Mutating a minibinder against a DUF3284 domain-containing protein

The surface that the binder covered on its target, a DUF3284 domain-containing protein from Lactobacillales, comprised one face of a helix, the neighbouring strands and several loops. It mixed aromatic and other nonpolar side chains with charged ones. The binder, a 73-residue minibinder, met it with its second and third helices and two loop segments.

Target sequence: MKIKRTLQISENDFYDYLESELIRECQLTKTKIEKGLNYKKTDSKTQMEISVFVINYIRGTLYEVKISSSYETYFLKYTTQENENGLEIQFEQHIESFEMKKQNRLMRLFSEGVYLGRMSDTLFDIQKKIHEKRRTNLS

Starting binder sequence: DLVAEVRRILSKFKRAGKATFKEAFALKMLIQRTMNSLTDDTPPETTAEMMFLHLEFLAFADSQGYHFGTRPQ

This is the structural model for those sequences.
């Protein structure tokens, strides 16, 4: 599934956010997101071990990641381009267990709409967090 | 009846106010199987009930922090 949204943030805002989230989650001494980075974290709510594998990373352009646990595997891809209106982000998500092809047409349209809406909410939540961080930092 | 089983389990979770991740994931998979079992011959009210149960489940799971379909808190 794929969406495209323009956020009111800069390219640096977005990639600094991604890198700061990685640093906070990753207990390794490595300081850089790059293709092939692989680490594990424990989700605080579920106590589940989550594996993170960076498929591709080009700062300013592309972040692609595989996130997996014993229950689920997610493939996420962010492609970005800055323009006069803000940062255009194409967000793609594939959930390995998610299967709509057998659903009747009405149920399939409904299910797709629900998950596209949740993906959109994810992007705007990132924007909100970036804006909140700017306000508290008074940079 | 798969719809009735989804309804029963979700009602149990909501009365308890909690579910483990293992339990929530099991219901997620049952919901997916149930939605895949519906055909064009399925009564519209049954299809509508499953749409509602699916939304209720996602809201409940979010309240537990289990964010299926990438809605982080």
């Amino acid at each position: 599934m794929k969406i495209k949204r323009t956020l009111q943030i800069s390219e640096n805002d977005f990639y600094d956010y991604l890198e700061s989230e990685l640093i906070r989650e990753c207990q390794l001494t490595k300081t850089k997101i790059e293709k092939g980075l692989n680490y594990k974290k424990t989700d605080s709510k579920t106590q589940m071990e989550i594996s993170v594998f960076v498929i591709n990373y080009i700062r300013g352009t592309l972040y692609e990641v595989k996130i997996s646990s014993s229950y689920e595997t997610y493939f996420l891809k962010y492609t970005t381009q800055e323009n006069e209106n803000g940062l255009e982000i194409q967000f793609e998500q594939h959930i390995e267990s998610f299967e709509m092809k057998k659903q009747n047409r009405l149920m399939r349209l409904f299910s797709e709409g629900v998950y596209l809406g949740r993906m959109s909410d994810t992007l705007f939540d990132i924007q909100k967090k970036i804006h909140e961080k700017r306000r508290t930092n008074l940079s | 009846d798969l719809v009735a089983e989804v309804r029963r389990i979700l009602s149990k979770f909501k009365r308890a106010g909690k579910a483990t991740f293992k339990e929530a994931f099991a219901l997620k998979m049952l919901i997916q199987r149930t939605m895949n079992s519906l055909t064009d011959d399925t009564p519209p009210e049954t299809t509508a009930e499953m749409m509602f149960l699916h939304l209720e489940f996602l809201a409940f799971a979010d309240s537990q922090g289990y964010h299926f379909g990438t809605r982080p808190q």

All structures and binding effects here were predicted by evaluating computer models of the interface, and none was measured. Each design was made from, and compared with, the best one so far, called the reference. Mutations always refer to the binder.

The first design combined M50→K in helix 3 with R71→K in the C-terminal loop, and the predicted effect was negative. Binder M50 had grazed target M107, and binder R71 had grazed target R118 and T122. The mutant could not be docked reliably, so the cause remained unclear.

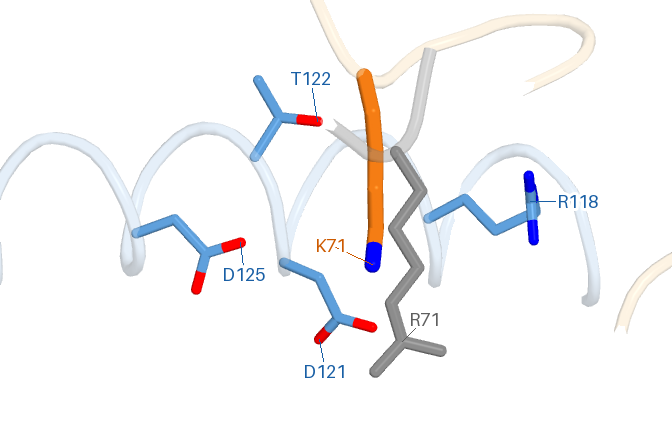
R71→K near target R118, D121, T122 and D125, with the old side chain gray, the new one orange and target residues blue. Throughout, dashed lines are the polar contacts of just the one model drawn; only those that persist from model to model count as bonds in the text.

M50→W was predicted to be neutral. Like methionine, tryptophan only brushed target M107, so its larger ring apparently found little extra surface to cover. Hydrogen bonds appeared elsewhere without a net benefit.

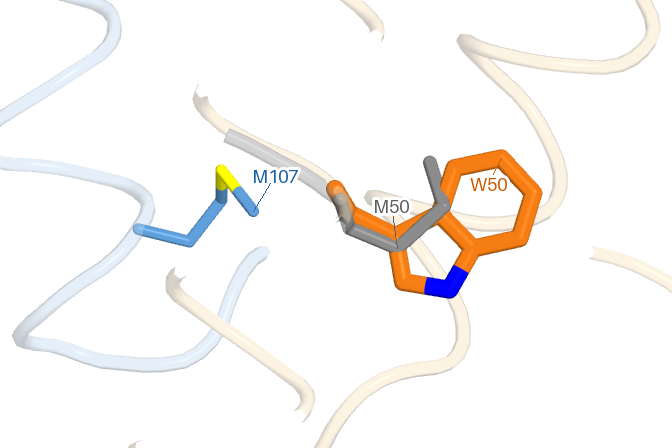
M50→W beside target M107.

K22→I in helix 2, together with T70→L in the C-terminal loop, was predicted to be strongly deleterious. Binder K22 had lightly touched target Y71, while binder T70 had packed against target Q93 and made a backbone hydrogen bond to target T122. No trustworthy pose emerged, and neither mutation could be singled out.

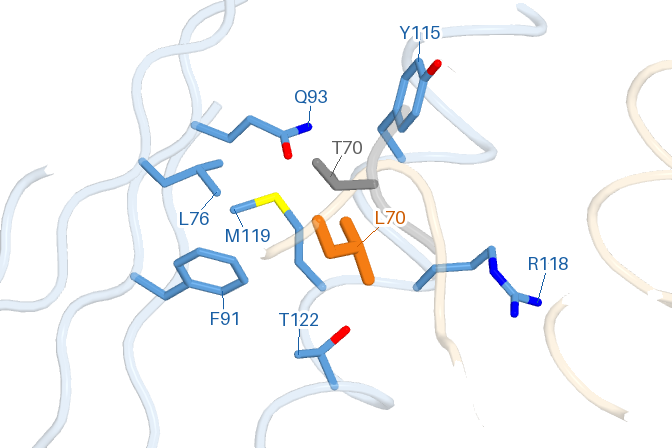
T70→L among target L76, F91, Q93, R118 and T122.

For L38→G, in the loop between helices 2 and 3, the predicted effect was neutral. Leucine had skimmed target K102, N104 and M107, and glycine kept only a faint contact with N104. This side chain seemed to contribute little.

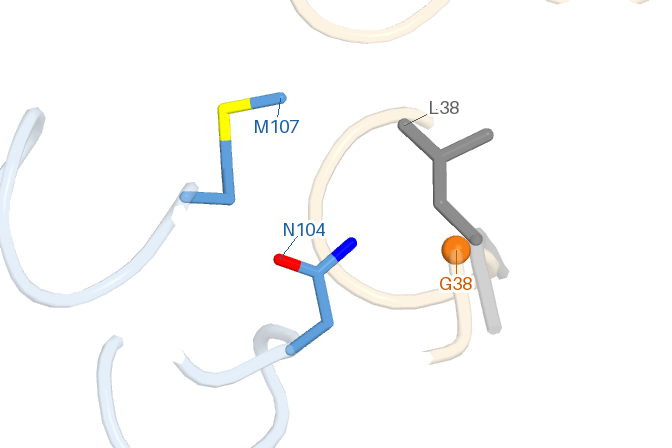
L38→G near target N104 and M107.

Pairing F25→L in helix 2 with Y66→T in the C-terminal loop had a negative predicted effect. Leucine still rested on target Y71, as phenylalanine had, but threonine lost the tyrosine's packing against target T46. Either aromatic ring might have been missed.

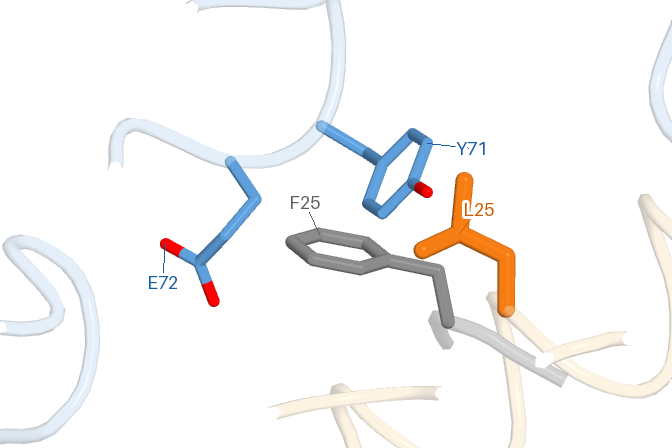
F25→L beside target Y71 and E72.

F25→Y was predicted to be neutral. Tyrosine preserved the packing on target Y71 and added a hydrogen bond to its backbone, while binder F68 lost its backbone bond to target R118. An extra hydrogen bond need not help, since polar groups give up water to form it. The starting binder remained the reference.

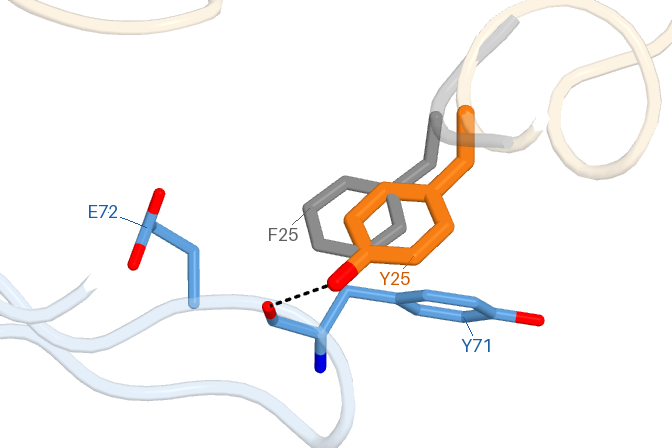
F25→Y with target Y71 and E72.

L55→A and L58→F, about one turn apart in helix 3, were predicted to be beneficial together. Alanine gave up the leucine's packing on target F110 and V114, retaining only a light touch on F110. At position 58, leucine had hardly reached target V114, Y115 and R118, whereas phenylalanine packed against them all. The ring plausibly filled spare room along the target helix, although it was not tested alone. This design became the reference.

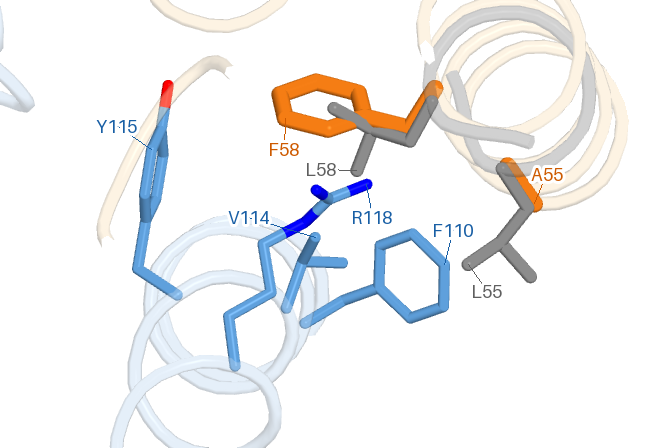
L58→F and L55→A facing target F110, V114, Y115 and R118.

The next design introduced F21→Y in helix 2 and the reversion A55→L, with a positive predicted effect. Tyrosine kept the phenylalanine's contacts with target T46, M48 and Y71, and the restored leucine again packed on target F110. That recovered nonpolar contact was a likely contributor, though the tyrosine may also have helped. The new reference thus carried Y21 and F58, with leucine back at position 55.

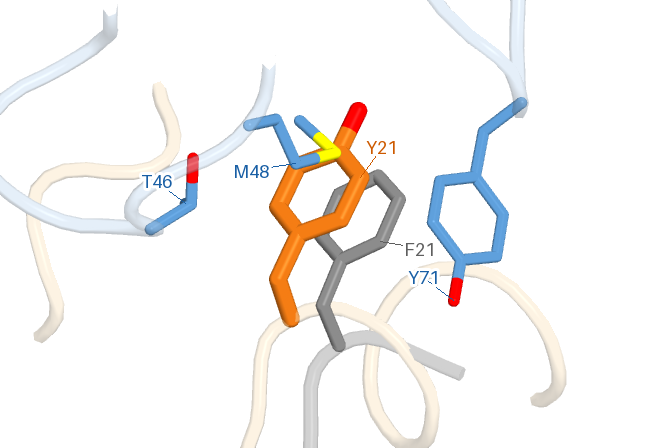
F21→Y against target T46, M48 and Y71.

K22→N with Q73→R, at the binder's C-terminus, was predicted to be neutral. Asparagine lay against target Y71, as lysine did in the reference. Arginine exchanged the glutamine's fleeting contacts with target E25 and K41 for an equally faint one with target D43, forming no salt bridge.

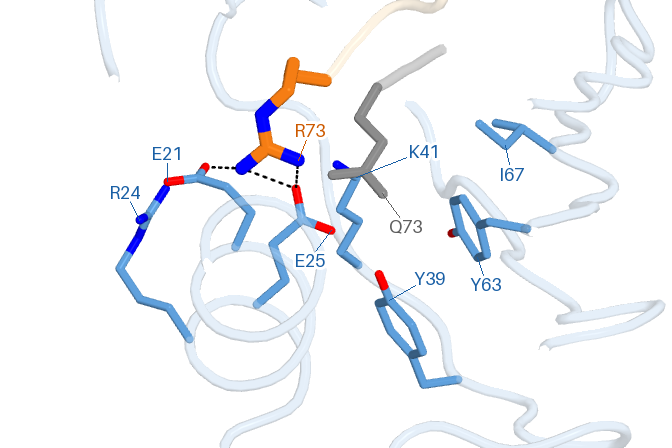
Q73→R near target E21, R24, E25 and K41.

The predicted effect of G69→L, in the C-terminal loop, was strongly negative. Glycine had sat close to target Y74, Q93, I95, Y115, R118 and M119. Leucine packed on Y115, but binder K28, M29 and Q32 lost contacts with target S97 and E99. Glycine's small size and flexible backbone probably let the loop fit where leucine could not without disturbing the interface.

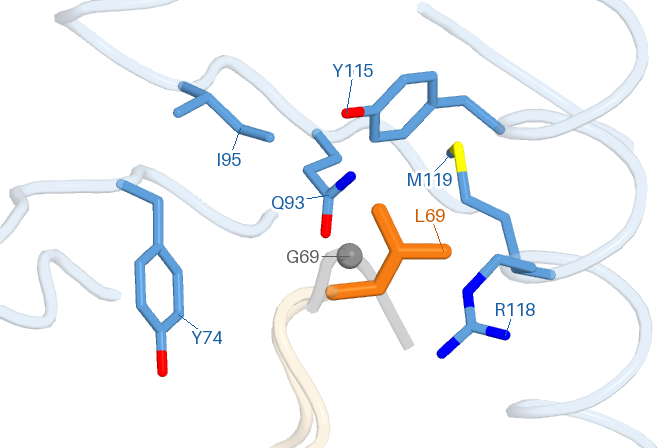
G69→L surrounded by target Y74, Q93, I95, Y115, R118 and M119.

In the same loop, F68→W plus T70→Q was predicted to be deleterious. Tryptophan packed on target E72, but the backbone hydrogen bond from position 68 to target R118 disappeared. Glutamine reached target L76, F91 and T122, and its backbone bonded to target Q93 instead of T122. These added contacts did not explain the decline, though placing a polar amide against nonpolar residues may have been costly.

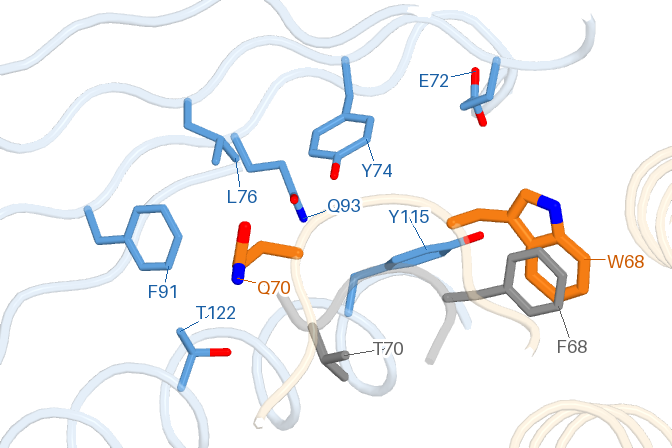
T70→Q and F68→W near target E72, L76, F91, Q93 and T122.

Combining F25→R with R71→K gave a strongly negative predicted effect. In the reference, binder F25 packed on target Y71 and E72, whereas binder R71 only brushed target T122. The mutant had no dependable pose. Losing the ring was the more obvious suspect, but this pair could not establish that.

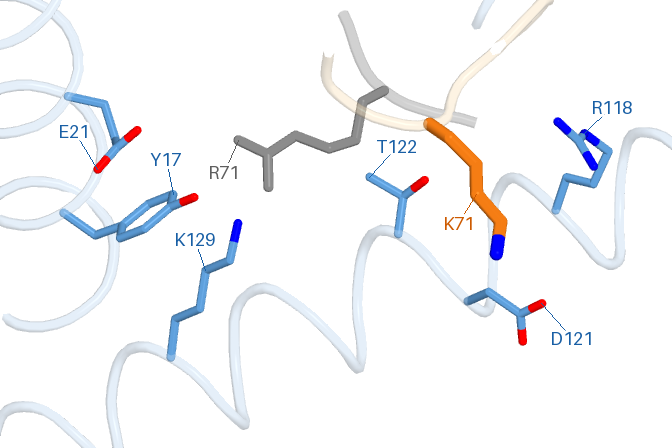
R71→K near target E21, R118, D121, T122 and K129.

N36→W, at the end of helix 2, was predicted to be deleterious. Asparagine had hydrogen-bonded to the backbone of target E99 and K101, and its own backbone had bonded to target Q103. Tryptophan packed on target E99 and M100 but kept only the bond to E99, and binder Q32 lost its hold on that residue. A small amide seemed better suited to this loop's exposed polar groups.

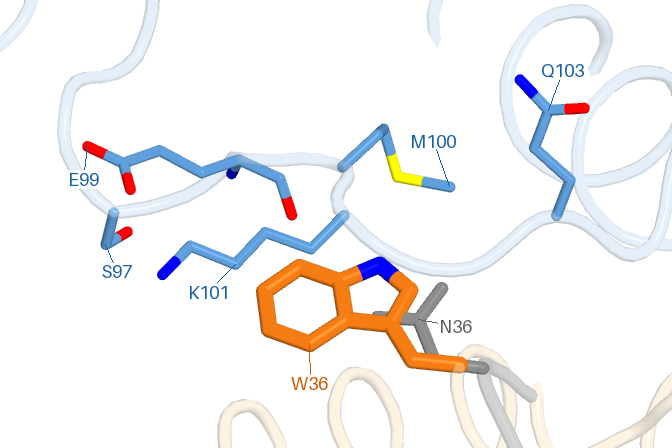
N36→W beside target E99, M100, K101 and Q103.

On its own, F25→R was predicted to be strongly deleterious. Where phenylalanine had packed on target Y71 and E72, arginine left the complex without a credible pose. This mutation was therefore enough to account for the earlier result with R71→K. A flexible, charged chain apparently could not replace the ring, even with a glutamate nearby.

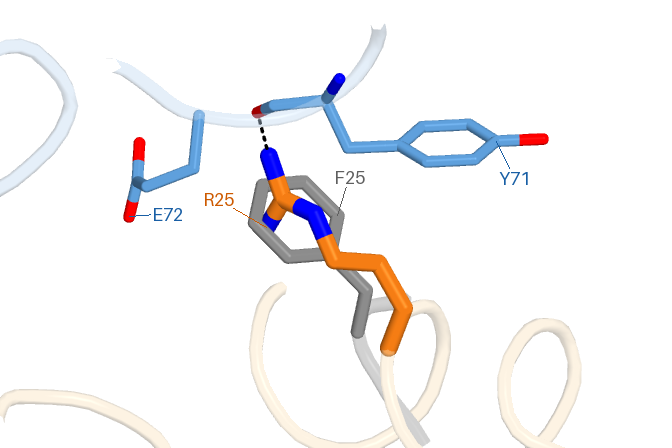
F25→R next to target Y71 and E72.

For Q32→N in helix 2 together with Q73→F, the predicted effect was neutral. The shorter asparagine stayed against target F98 but lost the glutamine's hydrogen bonds to the backbone of target S97 and E99. Phenylalanine turned a marginal terminal contact into packing on target Y17, E21 and E25. Gain and loss may have cancelled, or both may have mattered little.

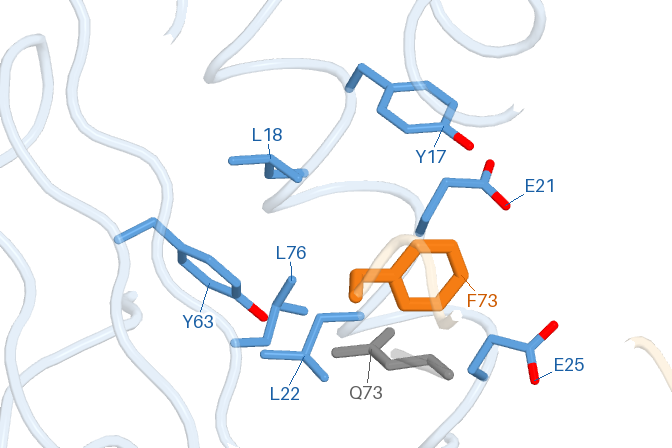
Q73→F near target Y17, E21 and E25, with the old binder overlaid on the new pose.

F25→H combined with the reversion F58→L had a strongly negative predicted effect. Histidine packed on target Y71 and bonded to its backbone, but no longer packed on target E72. Leucine retained target R118 while losing the packing on target V114 and Y115. The result fitted a preference for large aromatic rings at both positions, without showing which mattered more.

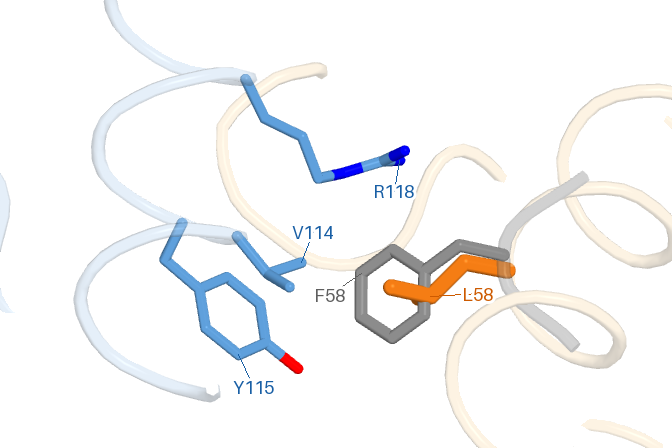
F58→L opposite target V114, Y115 and R118.

D40→R, in the loop before helix 3, was predicted to be deleterious. Aspartate had made only a glancing contact with target Q103. Arginine brought a positive charge close to target R105, suggesting repulsion, and binder L38 stopped packing on target N104.

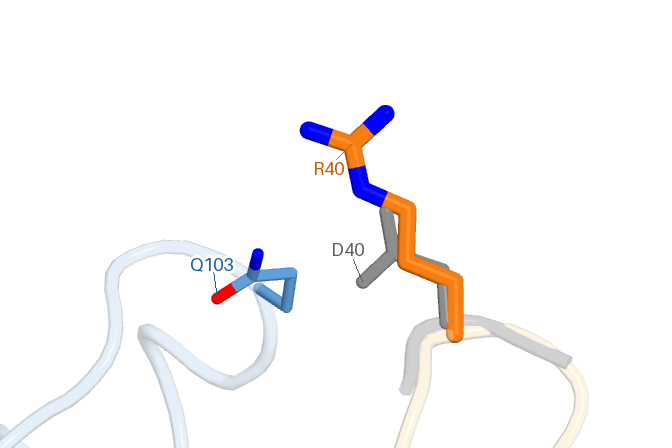
D40→R near target Q103.

K22→R together with G69→L produced a strongly negative predicted effect. Arginine hardly touched target Y71, on which lysine had packed, and leucine merely grazed target E72 and Q93. Contacts with target S97 and E99 were lost again. Since G69→L alone had fared similarly, there was no need to blame the arginine.

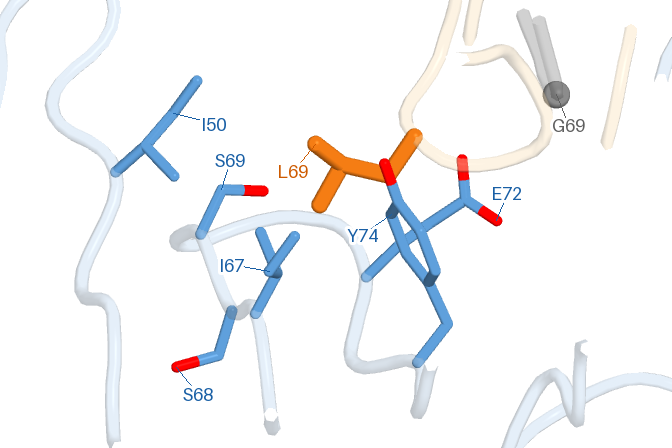
K22→R's partner mutation G69→L near target S69, E72 and Y74, with the old binder overlaid on the new pose.

H54→L in helix 3 was predicted to be beneficial. Histidine had packed on target F110, S111 and V114 and hydrogen-bonded to S111. Leucine kept the packing without that bond, so a nonpolar side chain probably suited this largely hydrophobic patch better. Elsewhere, binder L38, D40 and G69 gained hydrogen bonds to target N104, R105 and Q93, respectively, while some helix 2 contacts were lost. The mutation was kept.

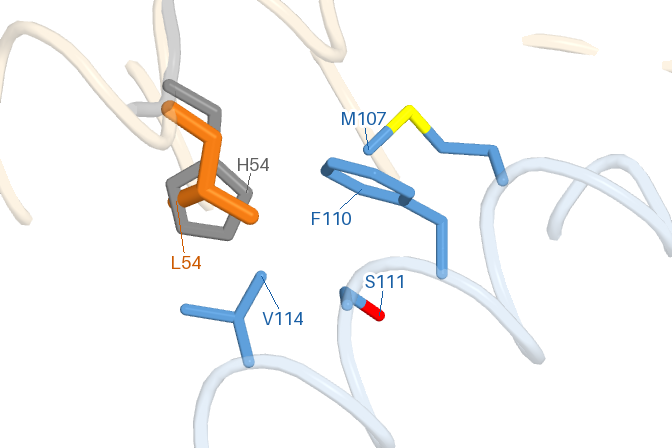
H54→L against target M107, F110, S111 and V114.

That design was the best overall. It differed from the start by F21→Y, H54→L and L58→F, had a confidently modelled interface, and was predicted to bind far better.

Final binder sequence: DLVAEVRRILSKFKRAGKATYKEAFALKMLIQRTMNSLTDDTPPETTAEMMFLLLEFFAFADSQGYHFGTRPQ

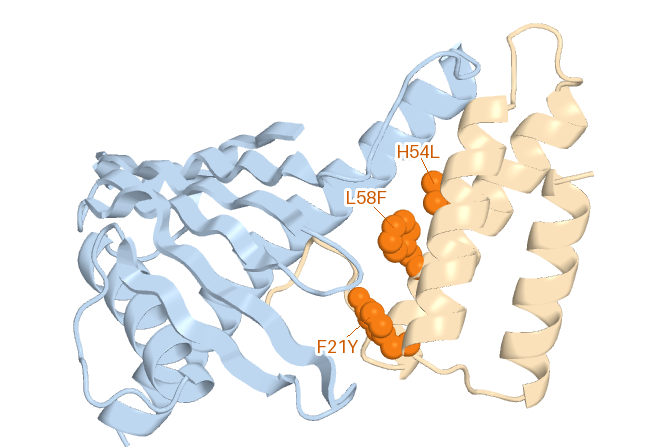
The final complex, with the target pale blue, the binder pale orange and side chains that differ from the start as orange spheres.

The predictions favored nonpolar coverage of the target helix from L106 to Y115. Binder M35, M51, L54 and L55 supplied aliphatic packing, and F58 laid a ring against target V114, Y115 and R118, with binder D62 forming a salt bridge to that arginine. Around target Y71, they favored aromatic residues: tyrosine at binder position 21 and phenylalanine or tyrosine at 25. Nearby, binder K28 paired with target E72, and binder Y66 covered target T46.

At the loops, the models preferred a small amide at binder position 36 and glycine at 69, with T70 retained and its backbone bonded to target Q93 and T122. Positions 38 and 73 appeared more tolerant. The changes to avoid, by these predictions, were arginine at 25, a positive charge at 40 beside target R105, and bulky side chains at 36 or 69.